# Mutating a nanobody against an Agromyces hemerythrin-like protein

The target is a hemerythrin-like domain-containing protein from Agromyces.

Target sequence: MTERLPSTGAPAAPDAPATPCRSDEVVLIHLVFRRLFGDAPGLVRDVAPGDVDRAAFLARHLLGLTEMLHTHHRAEDAFFWDRMAERAPACGLHVTAMRRQHEALSDELDVVDALVDDWKAEADVIAAEHLAVALDQVDRALAVHLDDEERDAFPVLDEVLSEVEWDEISAEVGRERPALPLFLLVGLIMDSLPESERDAWIARELPWPMRAAYRLVGRRSYERQLQRLRPAASSPKGSRPLA

Starting nanobody, numbered sequentially along the chain: QVQLQESGGGLVQAGGSLRLSCAASGRTDDIPFMGWYRQAPGKEREFVATIAVSGYAVYADSVKGRFTISRDNAKNTVYLQMNSLKPEDTAVYYCAAMEKLLIFFGVGDPLLYYYWGQGTQVTVSS

The predicted pose of the binder on its target:
């Protein structure tokens, strides 16, 4: 029954870059989650039975990934939904749906964490398949959840939150280091953008010293981390040299 | 472009208070967040608190309720009032300034702070 709120403005003039909606920043982190959870079942299935060193490496990665998604959803639950429900009460069914999807995903992530702990000790093939199936379920549920959130909630949030509130929420969310390495996250975002948009994004979103650090050392760090995750597919064509 | 100078460190008994100051000079007109990190011997530098131009403050859990950060924008100075000090608070305290907030790697990541002071020693004796 809930109708979408109307869009709040016209796009920028054709000769100036469009100012992106603040929710577009969250969509970028969603791209990281889609990529990493999408890859995760195959990574587990590709571990040779008994390869406990590889299993231990992937276990650390997976536990960091699940922790990061937990933190992401707890921040949305704490900072987005109460304000949306208060300021756009006609959208209350969307808020209820988002909270319920977060709760269901949280339960599924707890199952994944337990299965990671079971699997990593011996790299047993049956434990690996149980874990991979649980990761398949998270990937499917997450795809539906992120699609619903971006379609039904984010346009409302862009209308009801002020620029100051977006800055304050971003600062509170970022109070602690993310569970995954910084340059892995930056590199995944850059690779998820169309080539034509990467320079504009990095210029808009990263301060000059961080842009330089990424180009000098961070790109190579990202590529090494990606190589460790997927050794057979580690050299994406078209990566820009930073130096 | 931005220079940061800390002051106010020293020796204090457990349960006591100290007030740190950090004055920014140079090109200071676009510093969205200024704050404090600390580093105990043998440990990594850790986030303590940061404050926006608007006065919005963020604290590490370990200091929440005991430390208060404030900012005087006219003087480009940030203050850290540290109450109920514990021996675990003993560290070199560094003032830091962010040029821009990165949306996923906010105020707790030291890579976002491009300007750093020389540090001031805080020692809390039991």
């Amino acid at each position: 029954m809930t109708e979408r709120l109307p869009s709040t403005g016209a796009p920028a003039a054709p000769d100036a870059p469009a100012t992106p909606c603040r929710s577009d920043e969250v969509v970028l982190i969603h791209l990281v989650f889609r990529r990493l959870f999408g890859d995760a079942p195959g990574l587990v299935r590709d571990v040779a039975p008994g390869d406990v060193d590889r299993a231990a490496f992937l276990a650390r990665h997976l536990l960091g990934l699940t922790e990061m998604l937990h933190t992401h959803h707890r921040a949305e639950d704490a900072f987005f939904w109460d304000r949306m429900a208060e300021r756009a009460p006609a959208c209350g069914l969307h808020v209820t749906a988002m909270r319920r999807q977060h709760e269901a995903l949280s339960d599924e992530l707890d199952v994944v964490d337990a299965l990671v702990d079971d699997w990593k000790a011996e790299a047993d093939v049956i434990a690996a398949e149980h874990l991979a199936v649980a990761l398949d379920q998270v990937d499917r549920a997450l795809a539906v959840h992120l699609d619903d959130e971006e379609r039904d909630a984010f346009p409302v949030l862009d209308e009801v939150l002020s620029e100051v509130e977006w800055d304050e929420i971003s600062a509170e969310v970022g109070r602690e280091r993310p569970a995954l390495p910084l340059f892995l996250l930056v590199g995944l975002i850059m690779d998820s953008l169309p080539e034509s948009e990467r320079d504009a994004w990095i210029a808009r979103e990263l301060p000059w010293p961080m842009r330089a650090a990424y180009r000098l050392v961070g790109r190579r760090s990202y590529e090494r981390q990606l190589q460790r995750l997927r050794p057979a597919a580690s050299s994406p064509k078209g990566s820009r040299p930073l130096a | 472009q931005v220079q940061l100078q800390e002051s106010g460190g020293g020796l204090v008994q457990a349960g006591g208070s100290l007030r740190l100051s950090c004055a920014a000079s140079g090109r200071t007109d676009d510093i969205p967040f200024m704050g404090w990190y600390r580093q105990a011997p043998g440990k990594e530098r850790e986030f303590v608190a940061t404050i926006a131009v608007s006065g919005y403050a963020v604290y590490a859990d370990s200091v929440k309720g005991r430390f208060t950060i404030s900012r005087d924008n006219a003087k480009n100075t940030v203050y850290l009032q540290m109450n109920s000090l514990k021996p675990e608070d003993t560290a070199v305290y560094y003032c830091a300034a962010m040029e821009k907030l990165l949306i996923f790697f906010g105020v707790g990541d030291p890579l976002l702070y491009y300007y750093w002071g020389q540090g001031t020693q805080v020692t809390v004796s039991s």

All structures and effects described here are predictions from a structural model, and none has been verified by experiment.

## Design 1: Tyr114Met

In the binder's CDR3 loop, Tyr114 rests against the target's Pro207 and Pro209. Taken alone, the Tyr114Met variant is predicted to bind far more tightly than the starting design, and it becomes the incumbent.

Methionine keeps both proline contacts and adds the target's Trp208, while the backbone of binder Ile103 gains a hydrogen bond to target Glu25. A flexible side chain probably fits this target loop better than a rigid ring.

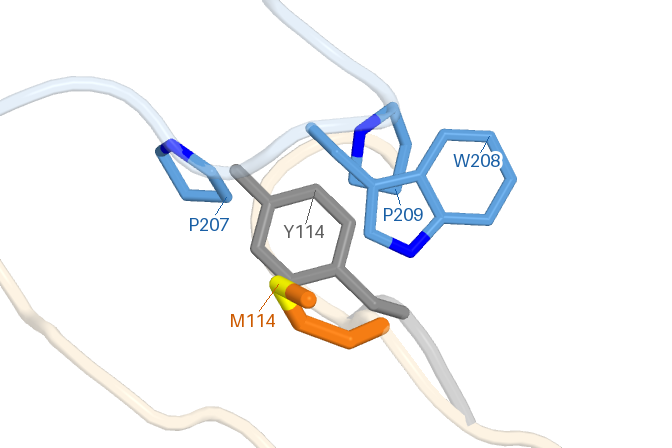
Tyr114Met beside target Pro207, Trp208 and Pro209, with the old binder laid onto the new pose, the old side chain gray, the new one orange and target residues blue. Throughout, dashed lines are the polar contacts of just the one model drawn; the description keeps to bonds found in a majority of the models.

## Design 2: Lys100Asp

Lys100, in CDR3, lies against the target's Glu205 and forms a salt bridge with it. Predicted affinity after Lys100Asp is sharply reduced, so the incumbent stays.

The variant cannot be placed reliably on the target. The likely trouble is charge reversal, which would trade an attraction to Glu205 for a repulsion.

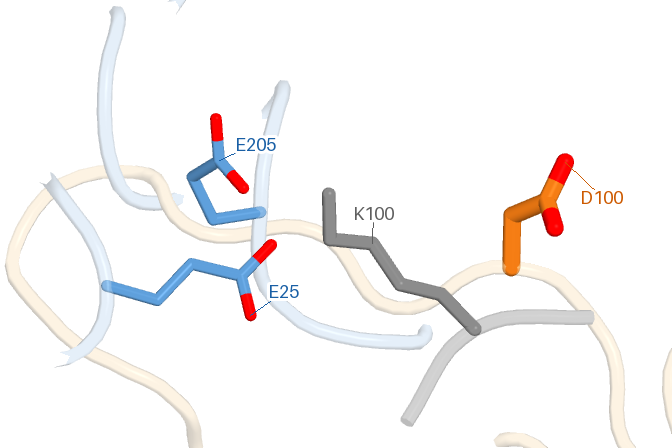
Lys100Asp laid onto the earlier design's pose, with target Glu25 and Glu205.

## Design 3: Tyr59Arg/Leu111Ile

Tyr59 in CDR2 only grazes target Arg175, whereas Leu111 in CDR3 nestles against target Pro209, Met210 and Ala213. The Tyr59Arg/Leu111Ile variant shows far poorer predicted binding, and neither mutation is kept.

There is no trustworthy pose to inspect. The new arginine might repel Arg175, or isoleucine, which branches close to the backbone, might fit badly in leucine's place. The two effects cannot be separated here.

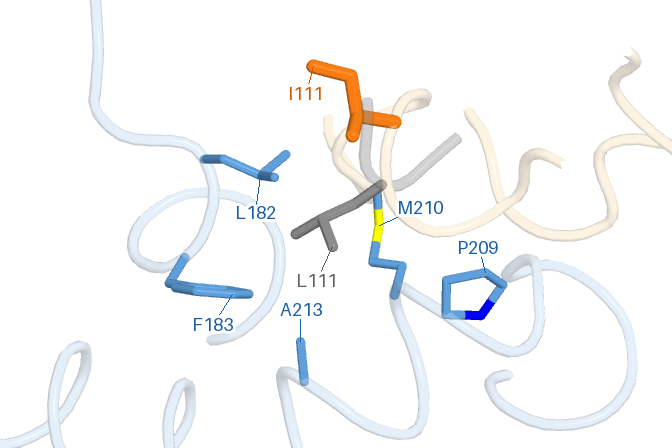
Leu111Ile laid onto the earlier design's pose, with target Leu182, Phe183, Pro209, Met210 and Ala213.

## Design 4: Leu102Ser

Leu102 in CDR3 touches the target's Glu25 and Glu205. Leu102Ser makes a worse binder in the model, so leucine stays.

Serine hydrogen-bonds to Glu205, but binder Lys100 loses its salt bridge to that residue and bonds to the backbone of target Ala203 instead. The new bonds may be poor compensation for the lost charge pair and leucine's bulk.

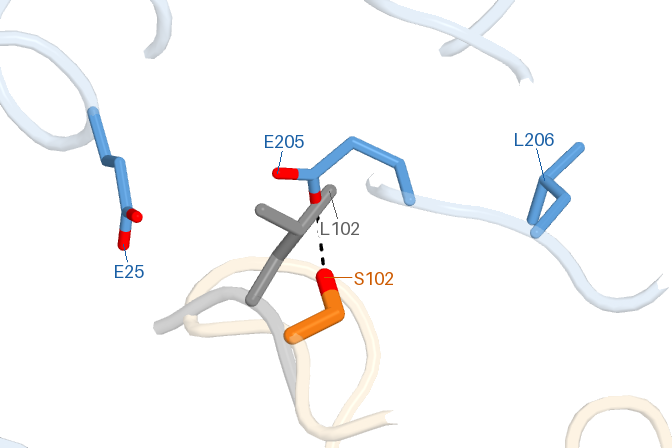
Leu102Ser with target Glu25, Glu205 and Leu206.

## Design 5: Phe33Lys

Phe33 in CDR1 lies against Asp167 and Ala171 on a target helix. On its own, Phe33Lys is expected to bind far less tightly than the incumbent, and it is dropped.

No dependable pose emerges. A lysine near Asp167 looks attractive on paper, but the ring probably covers the helix surface in a way that a thin, charged chain cannot.

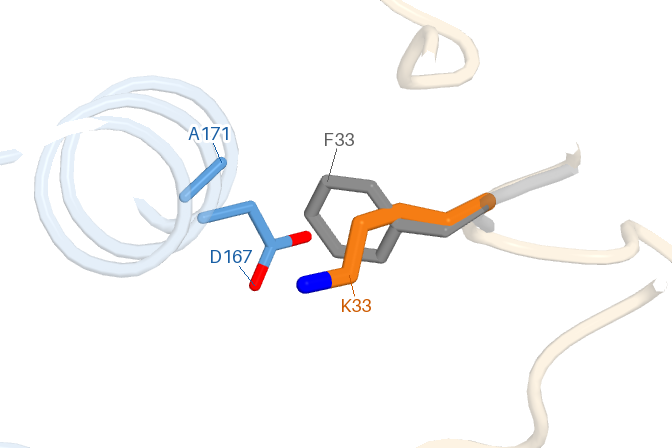
Phe33Lys laid onto the earlier design's pose, with target Asp167 and Ala171.

## Design 6: Phe105Ser

Phe105 in CDR3 sits among the target's Ile29, Leu182, Val186 and Ile189. Computed affinity after Phe105Ser is greatly reduced, and the incumbent stands.

Serine merely brushes target Gly174, Pro178 and Leu182, and binder Ile103 loses its backbone hydrogen bond to target Glu25. A small polar residue presumably leaves the hydrophobic patch unfilled and unsettles the adjoining stretch of CDR3.

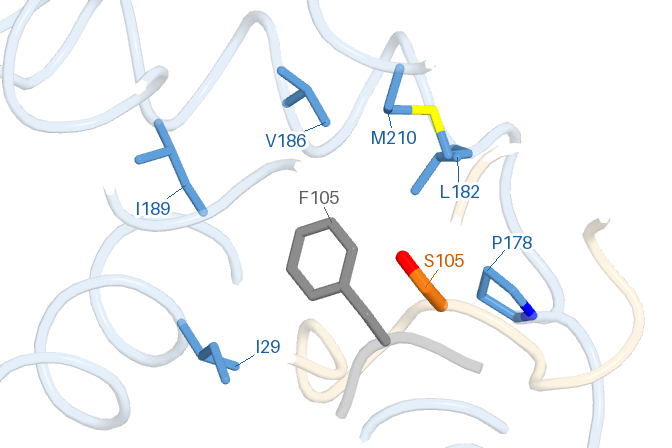
Phe105Ser with target Ile29, Pro178, Leu182, Val186, Ile189 and Met210.

## Design 7: Met114Glu

The incumbent's Met114 contacts target Pro207, Trp208 and Pro209. The Met114Glu variant shows far better predicted binding and becomes the incumbent.

Glutamate keeps those contacts. Its side chain hydrogen-bonds to the backbone of Trp208, and its own backbone also bonds to that residue. Nearby, binder Leu111 gains a backbone-to-backbone hydrogen bond with target Met210. A carboxylate is a good partner for a backbone NH, so it probably helps fasten CDR3 to this loop.

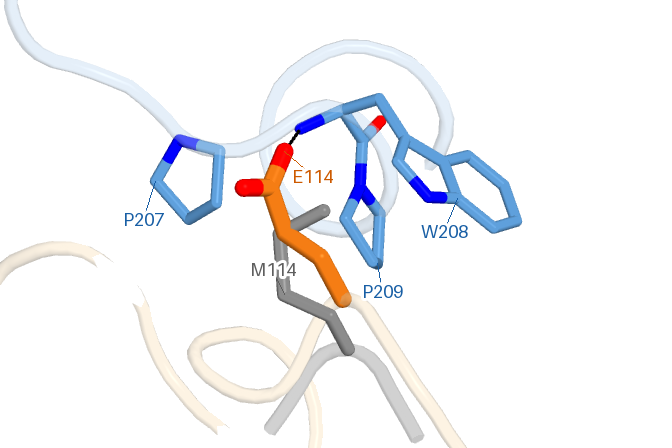
Met114Glu with target Pro207, Trp208 and Pro209.

## Design 8: Thr28Val/Glu114Tyr

Thr28 in CDR1 has no lasting contact with the target, while Glu114 holds the target loop around Trp208. Thr28Val/Glu114Tyr is modelled as a far worse binder, and both mutations are discarded.

Val28 makes no steady contact either. Tyr114 touches only Pro209, the hydrogen bonds to Trp208 vanish, and binder Lys100 loses its salt bridge to target Glu205. The earlier single mutations at position 114 point to tyrosine as the likelier cause, though valine may contribute.

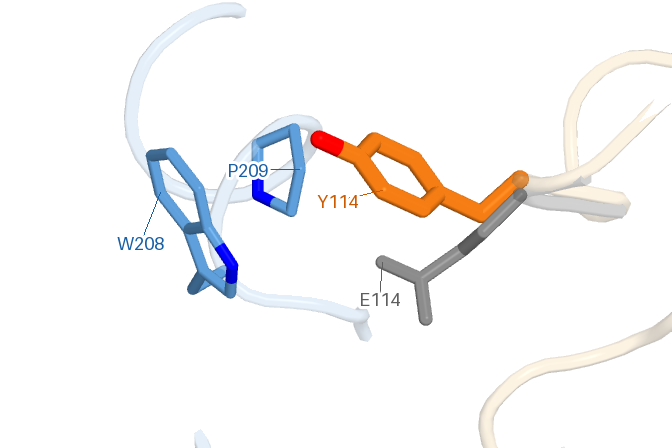
Glu114Tyr with target Trp208 and Pro209, the old binder laid onto the new pose.

## Design 9: Leu111Tyr

The binder's Leu111 now touches target Phe183, Pro209, Met210 and Ala213. Taken alone, the Leu111Tyr variant is predicted to bind about as tightly as the incumbent, which keeps its place.

Tyrosine loses Phe183 but retains the other contacts and the backbone hydrogen bond with Met210. The site seems to have room for a ring without rewarding it.

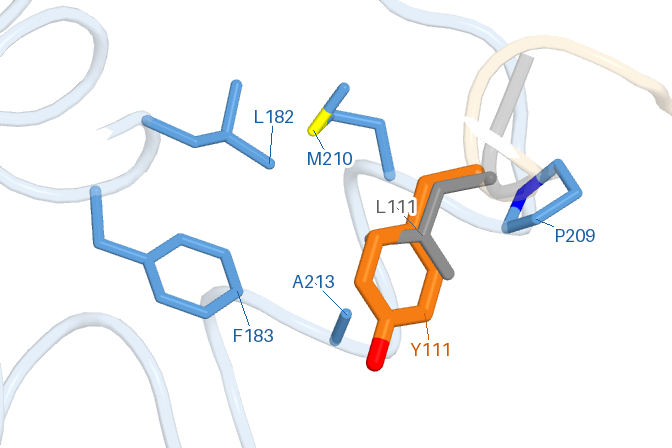
Leu111Tyr with target Leu182, Phe183, Pro209, Met210 and Ala213.

## Design 10: Pro32Arg/Gly106Tyr

Pro32 in CDR1 makes no consistent target contact, and Gly106 in CDR3 only skims target Gly174, Glu176 and Pro178. Predicted affinity after Pro32Arg/Gly106Tyr is improved, and both mutations pass into the new incumbent.

Arg32 forms salt bridges with target Glu163 and Asp167, although it also comes near the target's positive Arg22. Tyr106 lies along target Arg175, Glu176 and Arg177. Each mutation engages surface that the old residue largely missed, so either or both could explain the gain.

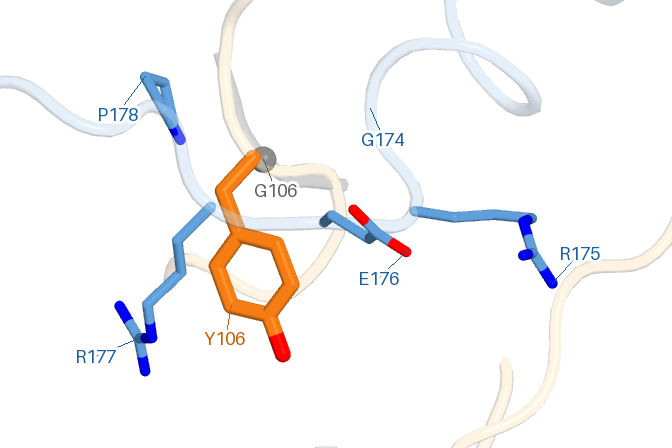
Gly106Tyr with the target stretch from Gly174 to Pro178.

## Design 11: Glu114Asp

The binder's Glu114 touches target Pro207, Trp208 and Pro209 and hydrogen-bonds with Trp208. The Glu114Asp variant shows essentially unchanged binding in the model, so glutamate stays.

The shorter aspartate gives up Pro209 but preserves the hydrogen bonds. This suggests that the carboxylate matters more than the length of the chain carrying it.

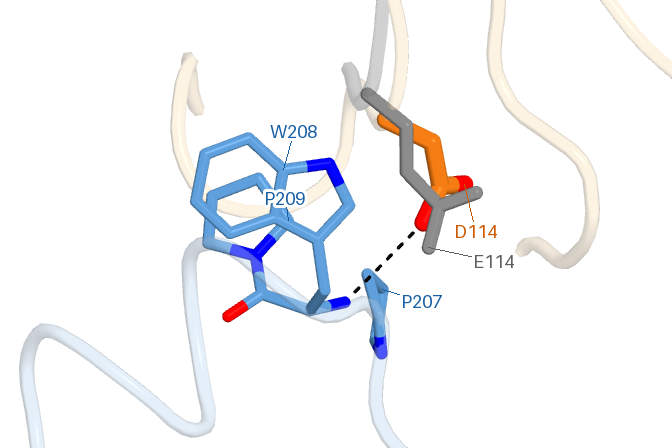
Glu114Asp with target Pro207, Trp208 and Pro209.

## Design 12: Arg32His/Leu102Glu

Binder Arg32 pairs with target Glu163 and Asp167, and binder Leu102 leans on target Glu25. Arg32His/Leu102Glu brings no real change in predicted binding and is not adopted.

His32 touches both of arginine's partners, replacing the salt bridges with a hydrogen bond to Asp167. Glu102 lies against target Glu25 and Glu205 despite their like charge, and the backbone of binder Leu101 gains hydrogen bonds to target Arg22 and Ser170. Both mutations may be tolerated, or their effects may cancel.

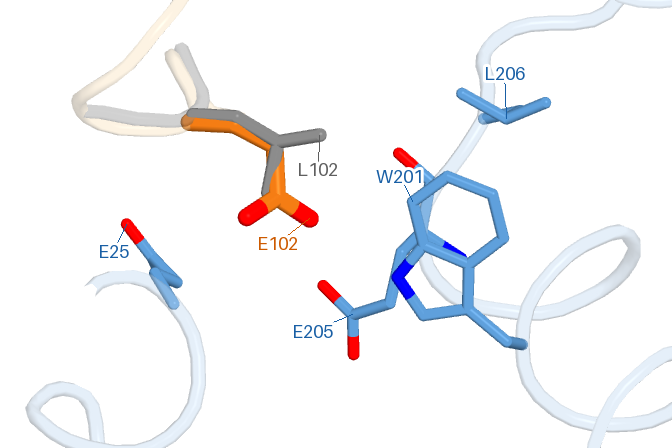
Leu102Glu with target Glu25, Trp201, Glu205 and Leu206.

## Design 13: Tyr113Asp

Tyr113 in CDR3 makes only glancing contact with target Pro209. By itself, Tyr113Asp is expected to bind about as tightly as the incumbent, which is retained.

Aspartate is just as loosely engaged, and some contacts shift elsewhere. This side chain probably contributes little to the interface.

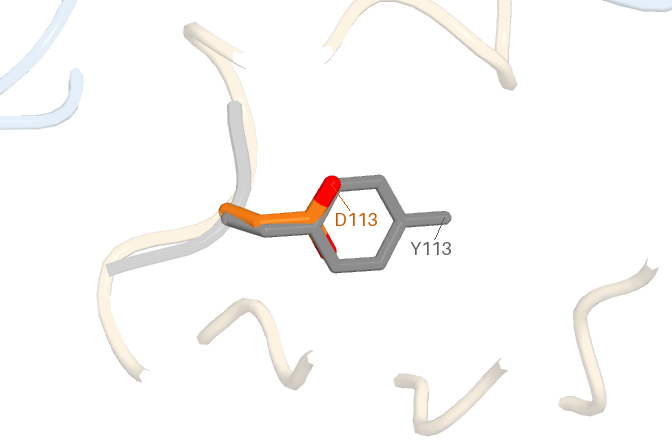
Tyr113Asp, with no target residue close enough to be drawn.

## Design 14: Tyr56Lys/Leu102Tyr

Tyr56 in CDR2 rests on target Glu168, Ala171 and Glu172, hydrogen-bonding to Glu172, while binder Leu102 touches target Glu25. Modelled affinity after Tyr56Lys/Leu102Tyr is about the same, so the incumbent remains.

Lys56 loses Ala171 but forms a salt bridge with Glu172. Tyr102 keeps Glu25, reaches target Leu28 and hydrogen-bonds to target Trp201 and Glu205. The contacts do not clearly explain why these additions bring no net gain.

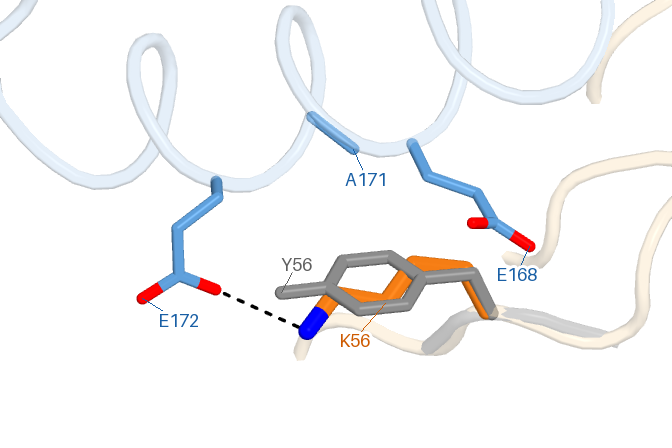
Tyr56Lys with target Glu168, Ala171 and Glu172.

## Design 15: Leu101Tyr/Leu112Val

In CDR3, Leu101 sits against target Ser170 and Ala171, and Leu112 lightly brushes target Pro207 and Met210. The Leu101Tyr/Leu112Val variant shows poorer predicted binding and is set aside.

Tyr101 hydrogen-bonds to the backbone of Ser170 but loses Ala171, while Val112 settles against Pro207. Binder Arg32 also loses its salt bridge to target Glu163. The larger ring may shift the binder on this helix, but neither mutation is tested alone.

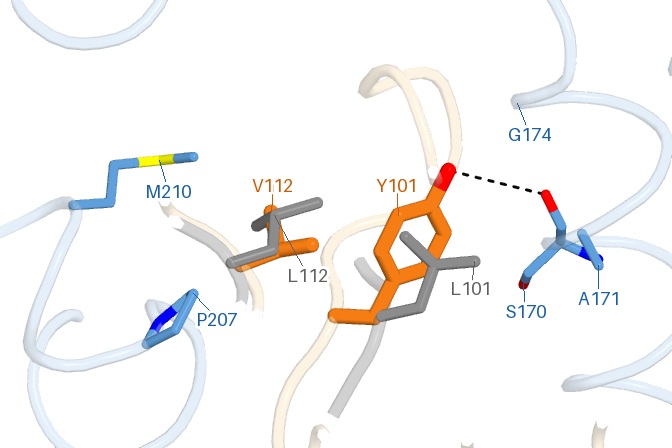
Leu101Tyr/Leu112Val with target Ser170, Ala171, Gly174, Pro207 and Met210.

## The final design: Pro32Arg/Gly106Tyr/Tyr114Glu

Design 10 is the best overall. Its interface is modelled with confidence, and it is predicted to bind far better than the starting nanobody.

Final sequence: QVQLQESGGGLVQAGGSLRLSCAASGRTDDIRFMGWYRQAPGKEREFVATIAVSGYAVYADSVKGRFTISRDNAKNTVYLQMNSLKPEDTAVYYCAAMEKLLIFFYVGDPLLYEYWGQGTQVTVSS

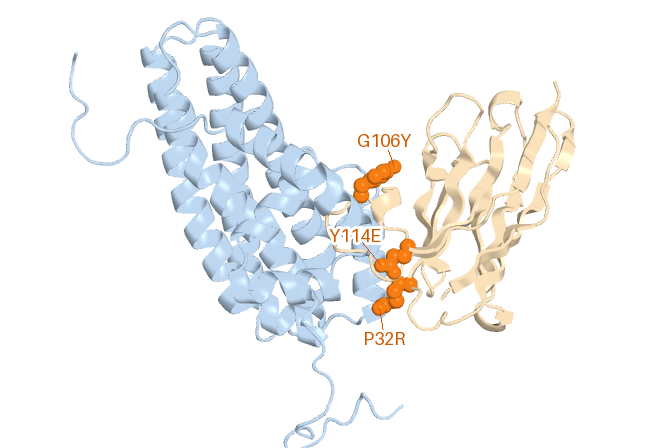
The whole final complex, with the target pale blue, the binder pale orange and the side chains of Pro32Arg/Gly106Tyr/Tyr114Glu as orange spheres.

## What this target wants from a binder

The predictions favor an interface carried mainly by CDR3. At binder position 105 they favor a large hydrophobic side chain, here phenylalanine, against target Leu182 and Val186. At 100 they favor a positive charge near target Glu25 and Glu205. At 114 they favor glutamate or aspartate, either of which can hydrogen-bond to the backbone of target Trp208. In CDR1, they favor keeping the ring of Phe33 over target Asp167 and Ala171.

The binder's Arg32 and Tyr106 help as a pair, with their individual shares unknown. There appears to be room for tyrosine at 111 and aspartate at 113. Paired mutations suggest some freedom at 32, 56 and 102 as well, provided that 102 keeps some bulk.

The single changes to avoid, according to the model, are an acid at 100, lysine at 33, serine at 102 or 105, and a return to tyrosine or methionine at 114. Tyr59Arg/Leu111Ile and Leu101Tyr/Leu112Val are disfavored as pairs. Overall, the predictions favor new polar contacts that leave the binder's hydrophobic anchors and existing salt bridges in place.